The target is acylphosphatase from Enterobacteriaceae.

Target sequence: MAIDTPSGVQLRIRGKVQGVGFRPFVWQLAQQLRLHGDVCNDGDGVVVRLLEEPSQFIAALYQDCPPLARIDSVEHASLIWERAPTDFAIRQSAGGAMTRK

Starting binder: SFDKIFDETVSLYESGGPPPEVVANLFKLLNYVPTEKDFEKIEKLVKKLLSDEKYADFYDDIRNIFEYMKKKYLKSLNQ

Structure prediction before any mutation:
């Protein structure tokens, strides 16, 4: 049926990915690939949400992984966006002001 | 080269470019063993970034980049 909701993917990335420049790396990669969504640190690593199909992004994660970082796993989950993102942003984890902005 | 990437990073910072782009460019420098002059230039830039509140979300990343580069420089002196 023609159910028109913006779908996407959530990627949970585990490994040595905090404090090693991983979020800036993800941000830069998203700019290069013209992707939309966000990235944040999370107690279990890094969570990336994408509007677009993730396979090119995931391949580039492994190929260009920063020297200090190590990717141990990338777990996929389906995501439904309430509203399609218009850019790619770095977000604070579940913070007070992350809400409607 | 180190000089090209460093100059691009400074240009991004000075033109008010997005902080994550500036920080991501710093990581590219990790592919090089810095000379004494390279290390002095990096230290000066890192001091500026760590005093700039727009970079507060990345201070740990910036410190870790700098410490790694310092380690590489000091190791190169033992060869």
């Amino acid at each position: 049926m023609a159910i028109d909701t913006p779908s996407g993917v959530q990627l949970r990335i585990r490994g040595k990915v905090q404090g090693v420049g991983f979020r800036p790396f993800v941000w830069q990669l998203a700019q290069q690939l013209r992707l939309h969504g966000d990235v944040c640190n999370d107690g279990d690593g890094v969570v990336v949400r994408l509007l677009e199909e993730p396979s090119q992004f995931i391949a580039a994660l492994y190929q260009d992984c920063p020297p200090l970082a190590r990717i141990d796993s990338v777990e996929h989950a389906s995501l439904i966006w309430e509203r399609a993102p218009t850019d790619f942003a770095i977000r604070q984890s579940a913070g007070g002001a992350m809400t409607r902005k | 080269s180190f000089d090209k990437i460093f100059d691009e990073t400074v240009s991004l910072y000075e033109s008010g470019g997005p902080p994550p782009e500036v920080v991501a460019n710093l990581f590219k420098l990790l592919n090089y063993v810095p000379t004494e002059k390279d290390f002095e230039k990096i230290e000066k830039l890192v001091k500026k970034l760590l005093s700039d509140e727009k970079y507060a979300d990345f201070y740990d990343d910036i410190r870790n980049i700098f410490e790694y580069m310092k380690k590489k420089y000091l190791k190169s002196l033992n060869q």

Every structure, gain, loss and neutral result here is computed rather than measured.

The first mutant changes F to L at position 2, in the binder's helix 1, where the phenylalanine has no stable contact with the target. The modelled interaction gets weaker. Leucine makes no lasting contact either, so the interface does not explain the loss; the ring may help support the binder's own fold.

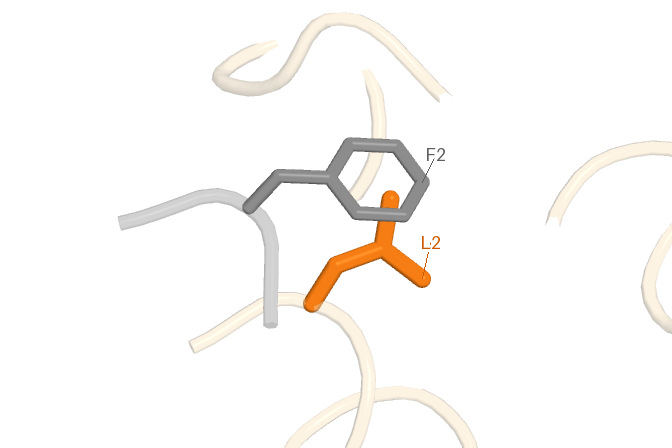
F to L at position 2, old side chain gray and new orange, with no target residue (otherwise blue) near enough to draw. Throughout, dashed lines are the polar contacts of just the one model drawn; the description keeps to bonds found in a majority of the models.

In helix 4, the mutation Y to L at position 68 replaces a ring that rests against target L68. It is predicted to be strongly deleterious. The new leucine meets target V20 instead, and binder D61 loses its contact with target G19. Tyrosine's longer reach probably helps keep this helix seated.

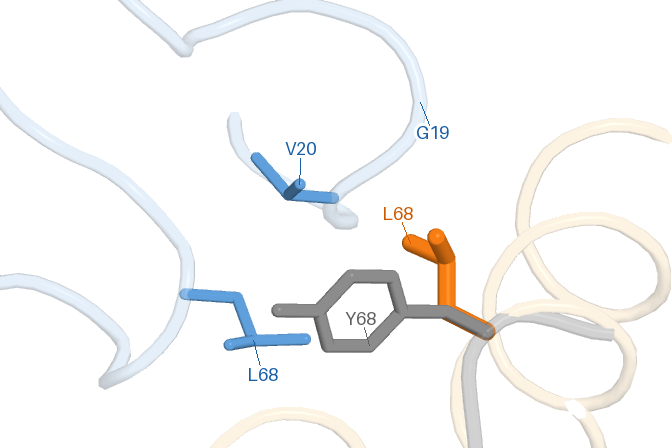
Y to L at position 68 near target G19, V20 and L68, with the old binder overlaid on the new pose.

Binder F58 sits in a loop, nestled against target R23, P24 and I90. With F to Y at position 58, the modelled interaction weakens. Tyrosine keeps the same partners, while binder F27 trades target G21 for P67. The added hydroxyl may nudge the fit, though the contacts give no clear cause.

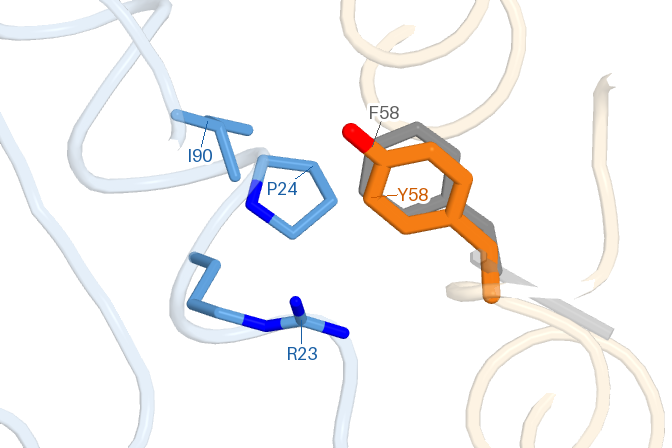
F to Y at position 58, with target R23, P24 and I90.

Next comes N to W at position 64, where the helix 4 asparagine hydrogen-bonds to the backbone of target G19. The predicted effect is severely deleterious. The mutant cannot be placed reliably on the target, which suggests that a bulky indole is a poor substitute for a small amide beside this loop.

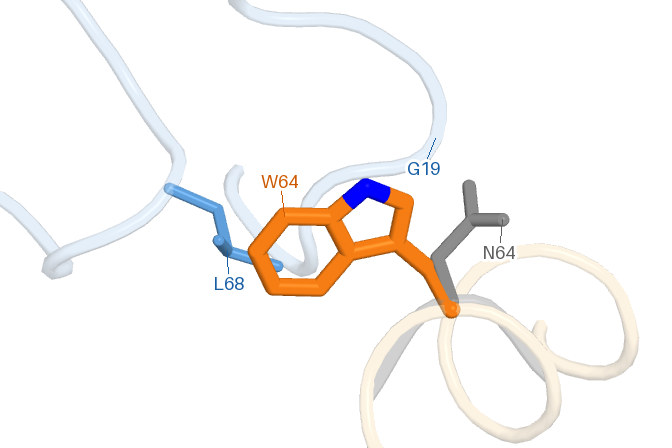
N to W at position 64, overlaid on the parent's pose near target G19 and L68.

Also in helix 4, D to T at position 60 alters a residue that only grazes target G19. This is predicted to be neutral, and the parent sequence stays as it is. Threonine is just as peripheral, so the negative charge here seems to matter little.

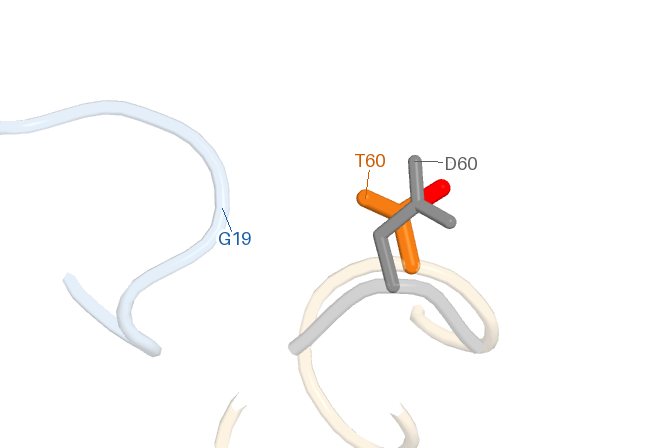
D to T at position 60, beside target G19.

The mutation F to I at position 58 swaps the ring lying against target R23, P24 and I90 for a branched aliphatic group. The modelled interaction gets much weaker. Isoleucine merely brushes R23 and P24 and misses I90. Hydrophobicity alone is apparently insufficient without the ring's reach and flat face.

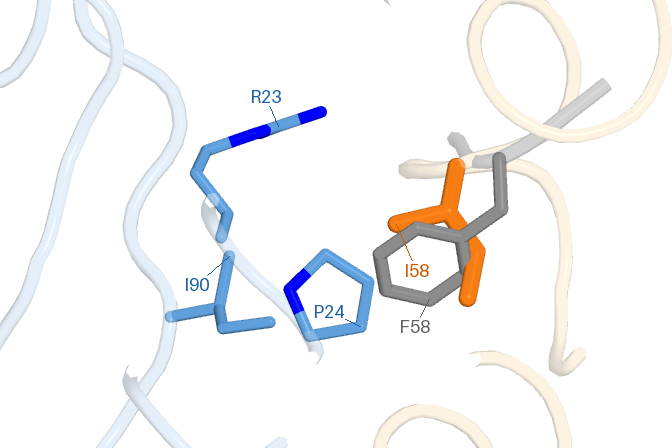
F to I at position 58, with target R23, P24 and I90.

With F to Q at position 58, a polar amide replaces that same ring. This is predicted to be highly deleterious. No dependable bound arrangement emerges, plausibly because glutamine cannot supply a broad nonpolar surface for target P24 and I90.

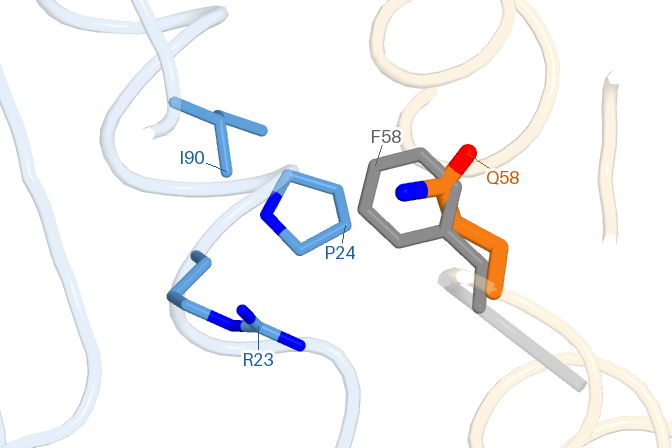
F to Q at position 58, with target R23, P24 and I90.

The mutation E to P at position 53 falls in a binder loop, at a residue with no persistent target contact. The modelled interaction is essentially unchanged, and the parent sequence keeps its glutamate. Proline also finds no partner, and the loop appears to tolerate its rigidity.

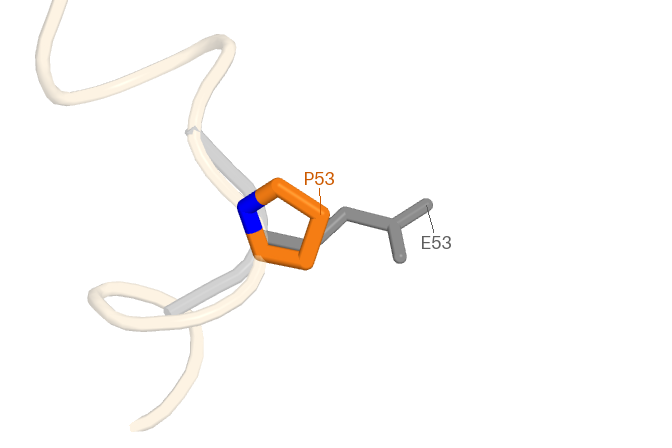
E to P at position 53, with no target residue close enough to show.

In helix 2, binder F27 leans on target V20 and G21. Changing F to Q at position 27 is predicted to be beneficial, and this mutant becomes the parent sequence. Glutamine hydrogen-bonds to the backbone of target G21 and lies against G21 and P66, while binder K28 gains a hydrogen bond to target Q28. Glycine leaves its backbone accessible, so an amide may suit this spot better than a phenyl ring.

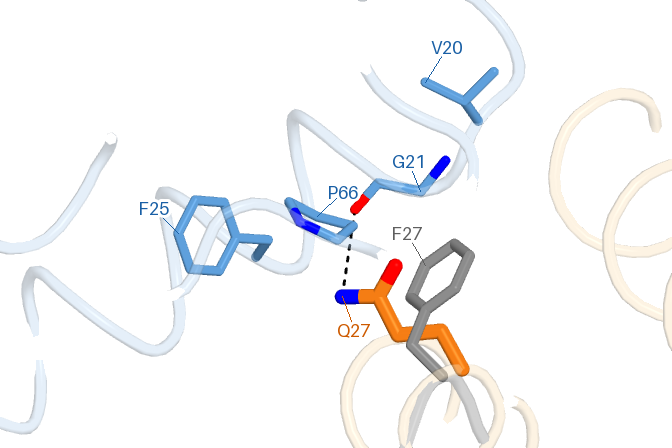
F to Q at position 27, with target V20, G21, F25 and P66.

On this new parent, N to M at position 64 removes the amide that bonds to the target's G19 backbone. A weaker modelled interaction results. Methionine reaches target L68, but the bond to G19 is gone, as is the one from binder K28 to target Q28. The nonpolar contact apparently does not repay those losses.

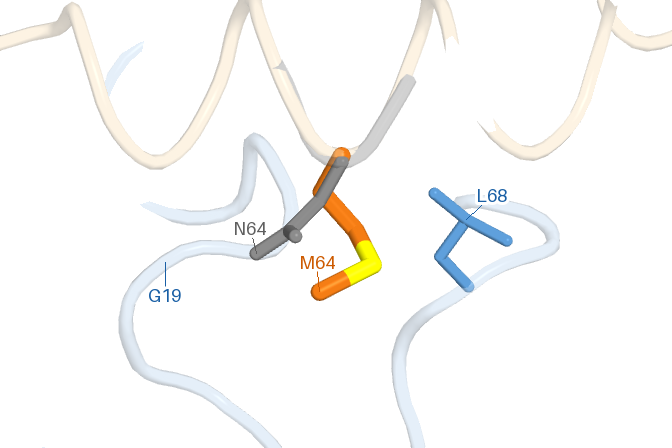
N to M at position 64, with target G19 and L68.

Binder D61, in helix 4, now touches target G19 and G21, hydrogen-bonds to the backbone of V20 and G21, and forms a salt bridge with R23. The mutation D to H at position 61 makes the modelled interaction far weaker, leaving no trustworthy pose. A compact carboxylate can accept bonds from backbone NH groups while pairing with arginine, and the larger, mostly uncharged histidine probably cannot do both.

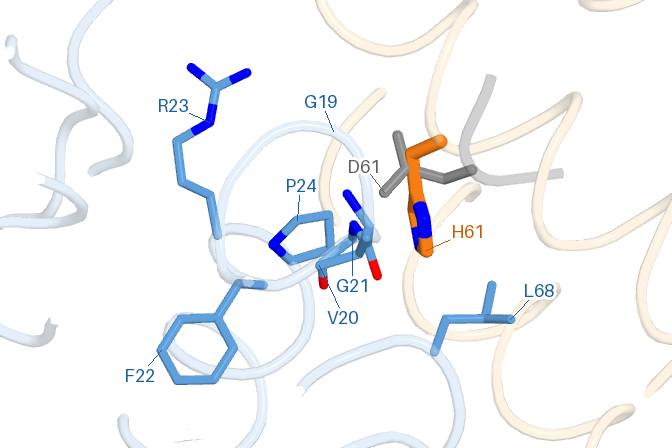
D to H at position 61, with target G19 through P24 and L68.

The mutation L to A at position 30 shortens a helix 2 side chain that presses on target P67 and L68. The modelled interaction gets stronger, and A30 joins Q27 in the parent sequence. Alanine only skims those residues, but binder N31 and Y68 now meet target P67, while binder Q27 loses its hydrogen bond and packing with target G21. The smaller residue may let its neighbours settle against the proline, outweighing what is lost.

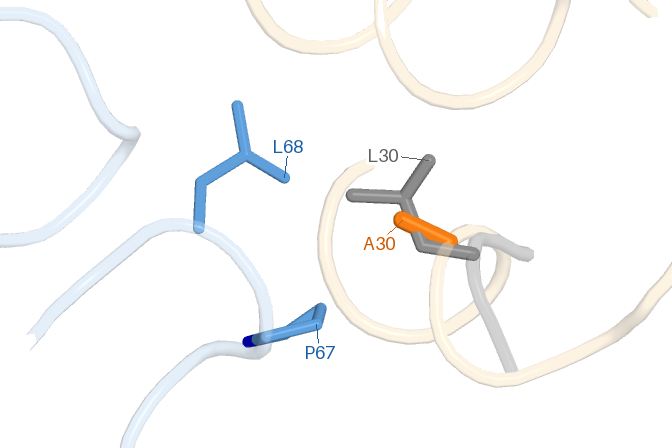
L to A at position 30, with target P67 and L68.

The change of F to Y at position 58 returns on this updated parent, where phenylalanine still contacts target R23, P24 and I90. This time it is predicted to be neutral, and it is not kept. Tyrosine again holds the same partners. Given its earlier cost, tolerance of the hydroxyl seems to depend on the rest of the binder.

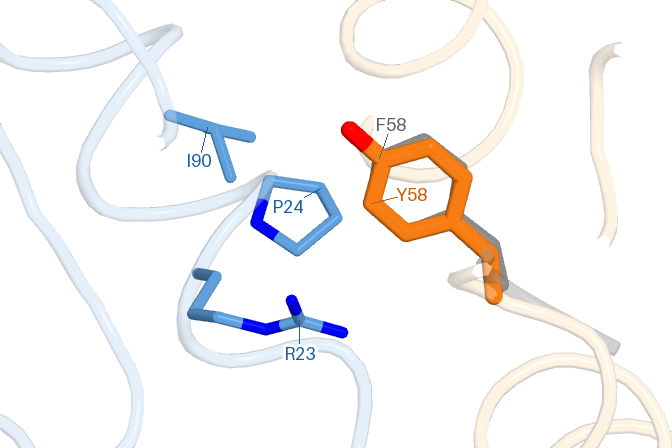
F to Y at position 58, beside target R23, P24 and I90.

Binder I65, in helix 4, makes only glancing contact with target V20, G21 and L68. Mutating I to E at position 65 is predicted to be strongly deleterious. Glutamate has the same faint contacts, so these do not account for the result. Perhaps a charge is costly in such nonpolar surroundings, or isoleucine helps hold the binder's helices together.

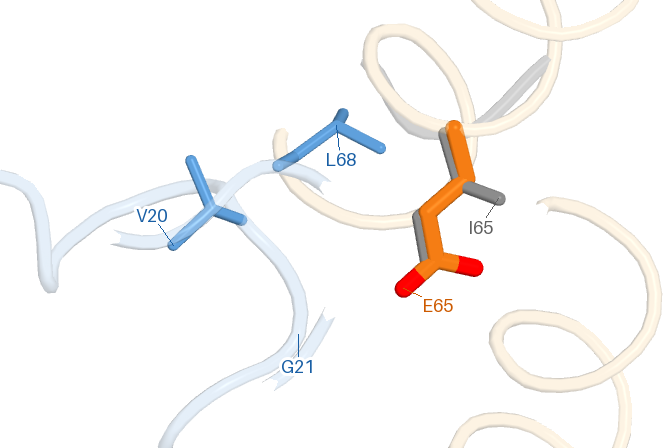
I to E at position 65, with target V20, G21 and L68.

The binder's loop residue D57 engages target R23 through a salt bridge and a backbone hydrogen bond. With D to Y at position 57, the modelled interaction gets weaker. Tyrosine hydrogen-bonds to target R23 and the R91 backbone and lies against R23, I90 and Q92. However, the salt bridge disappears, binder F58 loses target R23, and binder Y68 loses target P67. Charge pairing and the existing fit seem worth more than the added contacts.

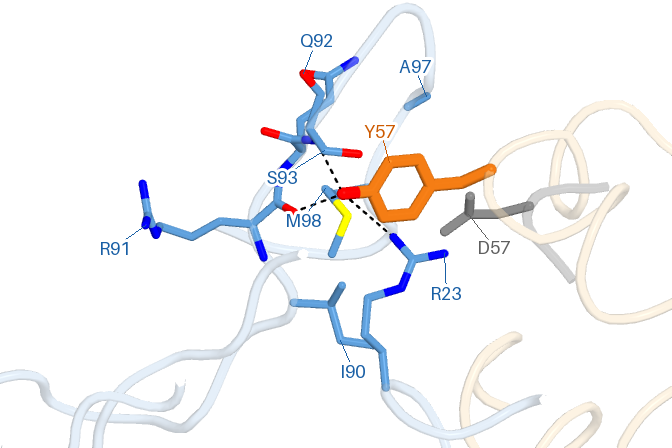
D to Y at position 57, with target residues including R23, I90, R91 and Q92.

The mutation N to E at position 64 puts a longer, charged side chain in place of the amide bonded to target G19. It is predicted to be deleterious. Glutamate hardly reaches target G19, V20 and L68, although binder Q27 regains its hold on target G21 and binder I65 settles against target L68. A likely reason is that a carboxylate, unable to donate a hydrogen bond, cannot reproduce asparagine's link to the backbone.

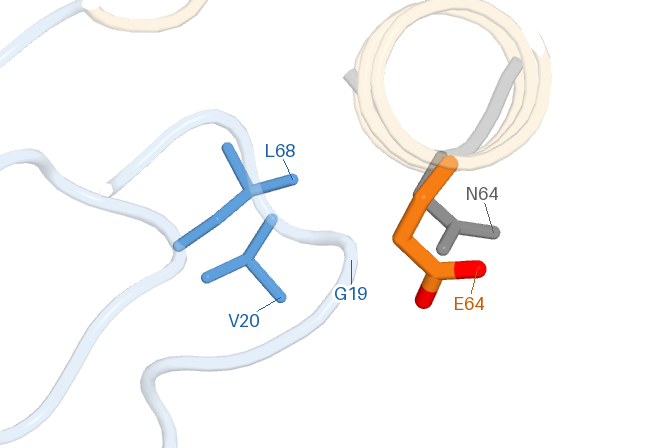
N to E at position 64, with target G19, V20 and L68.

Changing F to R at position 58 introduces a positive charge where the ring meets target R23, P24 and I90. The modelled interaction weakens sharply, and the binder's placement becomes uncertain. Loss of the aromatic ring is the probable cause, as with isoleucine and glutamine, and repulsion from target R23 may add to it.

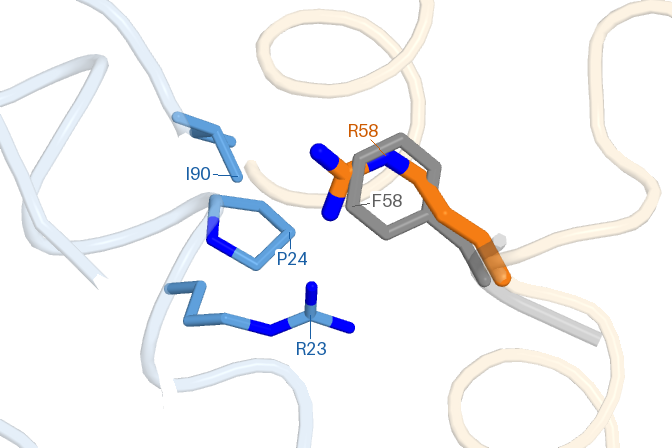
F to R at position 58, overlaid on the parent's pose near target R23, P24 and I90.

Binder P20, in helix 2, tucks against target P24, W27 and I90. For P to F at position 20, the prediction is a large deleterious effect. Phenylalanine retains W27 and I90 but loses P24; binder P18 also parts from target W27, and binder K28 loses its bond to target Q28. The bigger ring may wedge the surfaces apart.

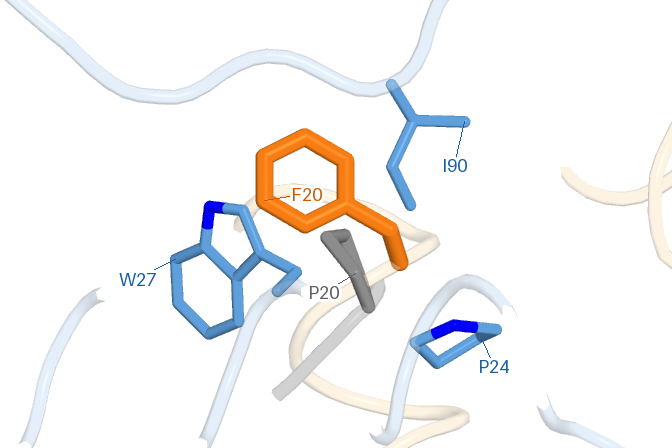
P to F at position 20, with target P24, W27 and I90.

The mutation N to M at position 64 is repeated with binder A30 present, again replacing the amide bonded to target G19. The modelled interaction gets weaker here too. Methionine contacts target L68, and binder Q27 recovers its hydrogen bond and packing with target G21. Neither appears to make up for the missing bond to G19.

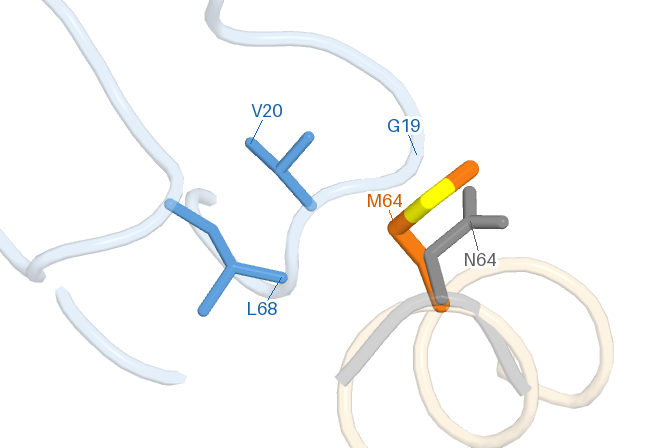
N to M at position 64, with target G19, V20 and L68.

The best design carries F to Q at position 27 and L to A at position 30. Its modelled interaction is much stronger than the starting binder's, and its interface is predicted with confidence.

Final binder: SFDKIFDETVSLYESGGPPPEVVANLQKLANYVPTEKDFEKIEKLVKKLLSDEKYADFYDDIRNIFEYMKKKYLKSLNQ

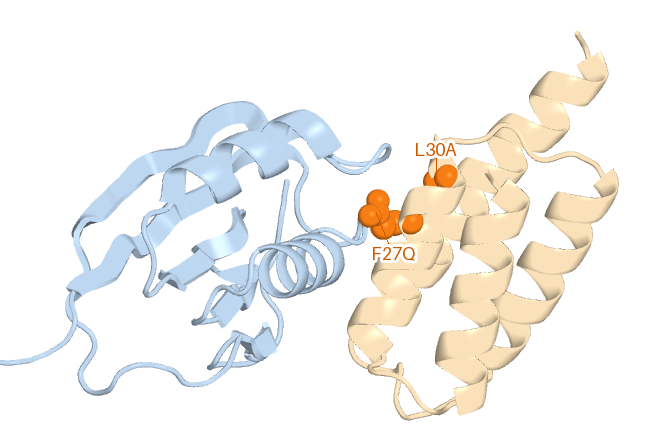
The final complex, with the target pale blue, the binder pale orange and the mutated side chains as orange spheres.

The predictions favor a binder that meets the target's G19 to G21 loop and R23 with short polar side chains: aspartates at binder positions 57 and 61, and asparagine at 64. Against target R23, P24 and I90 they favor an aromatic ring at 58, with phenylalanine more dependable than tyrosine. Compact proline at 20 suits target P24, W27 and I90, while binder P18, E21, V23, A24, N25 and K28, all untested by mutation, complete the contact with that target helix. Around target P66 to L68, the preferred combination is glutamine at 27, a small alanine at 30 and tyrosine at 68.

The predictions disfavor large rings at binder positions 20 and 64, losing the ring at 58 or 68, and removing the acids paired with target R23. They also caution against leucine at 2 and glutamate at 65, even though those positions have little or no contact with the target.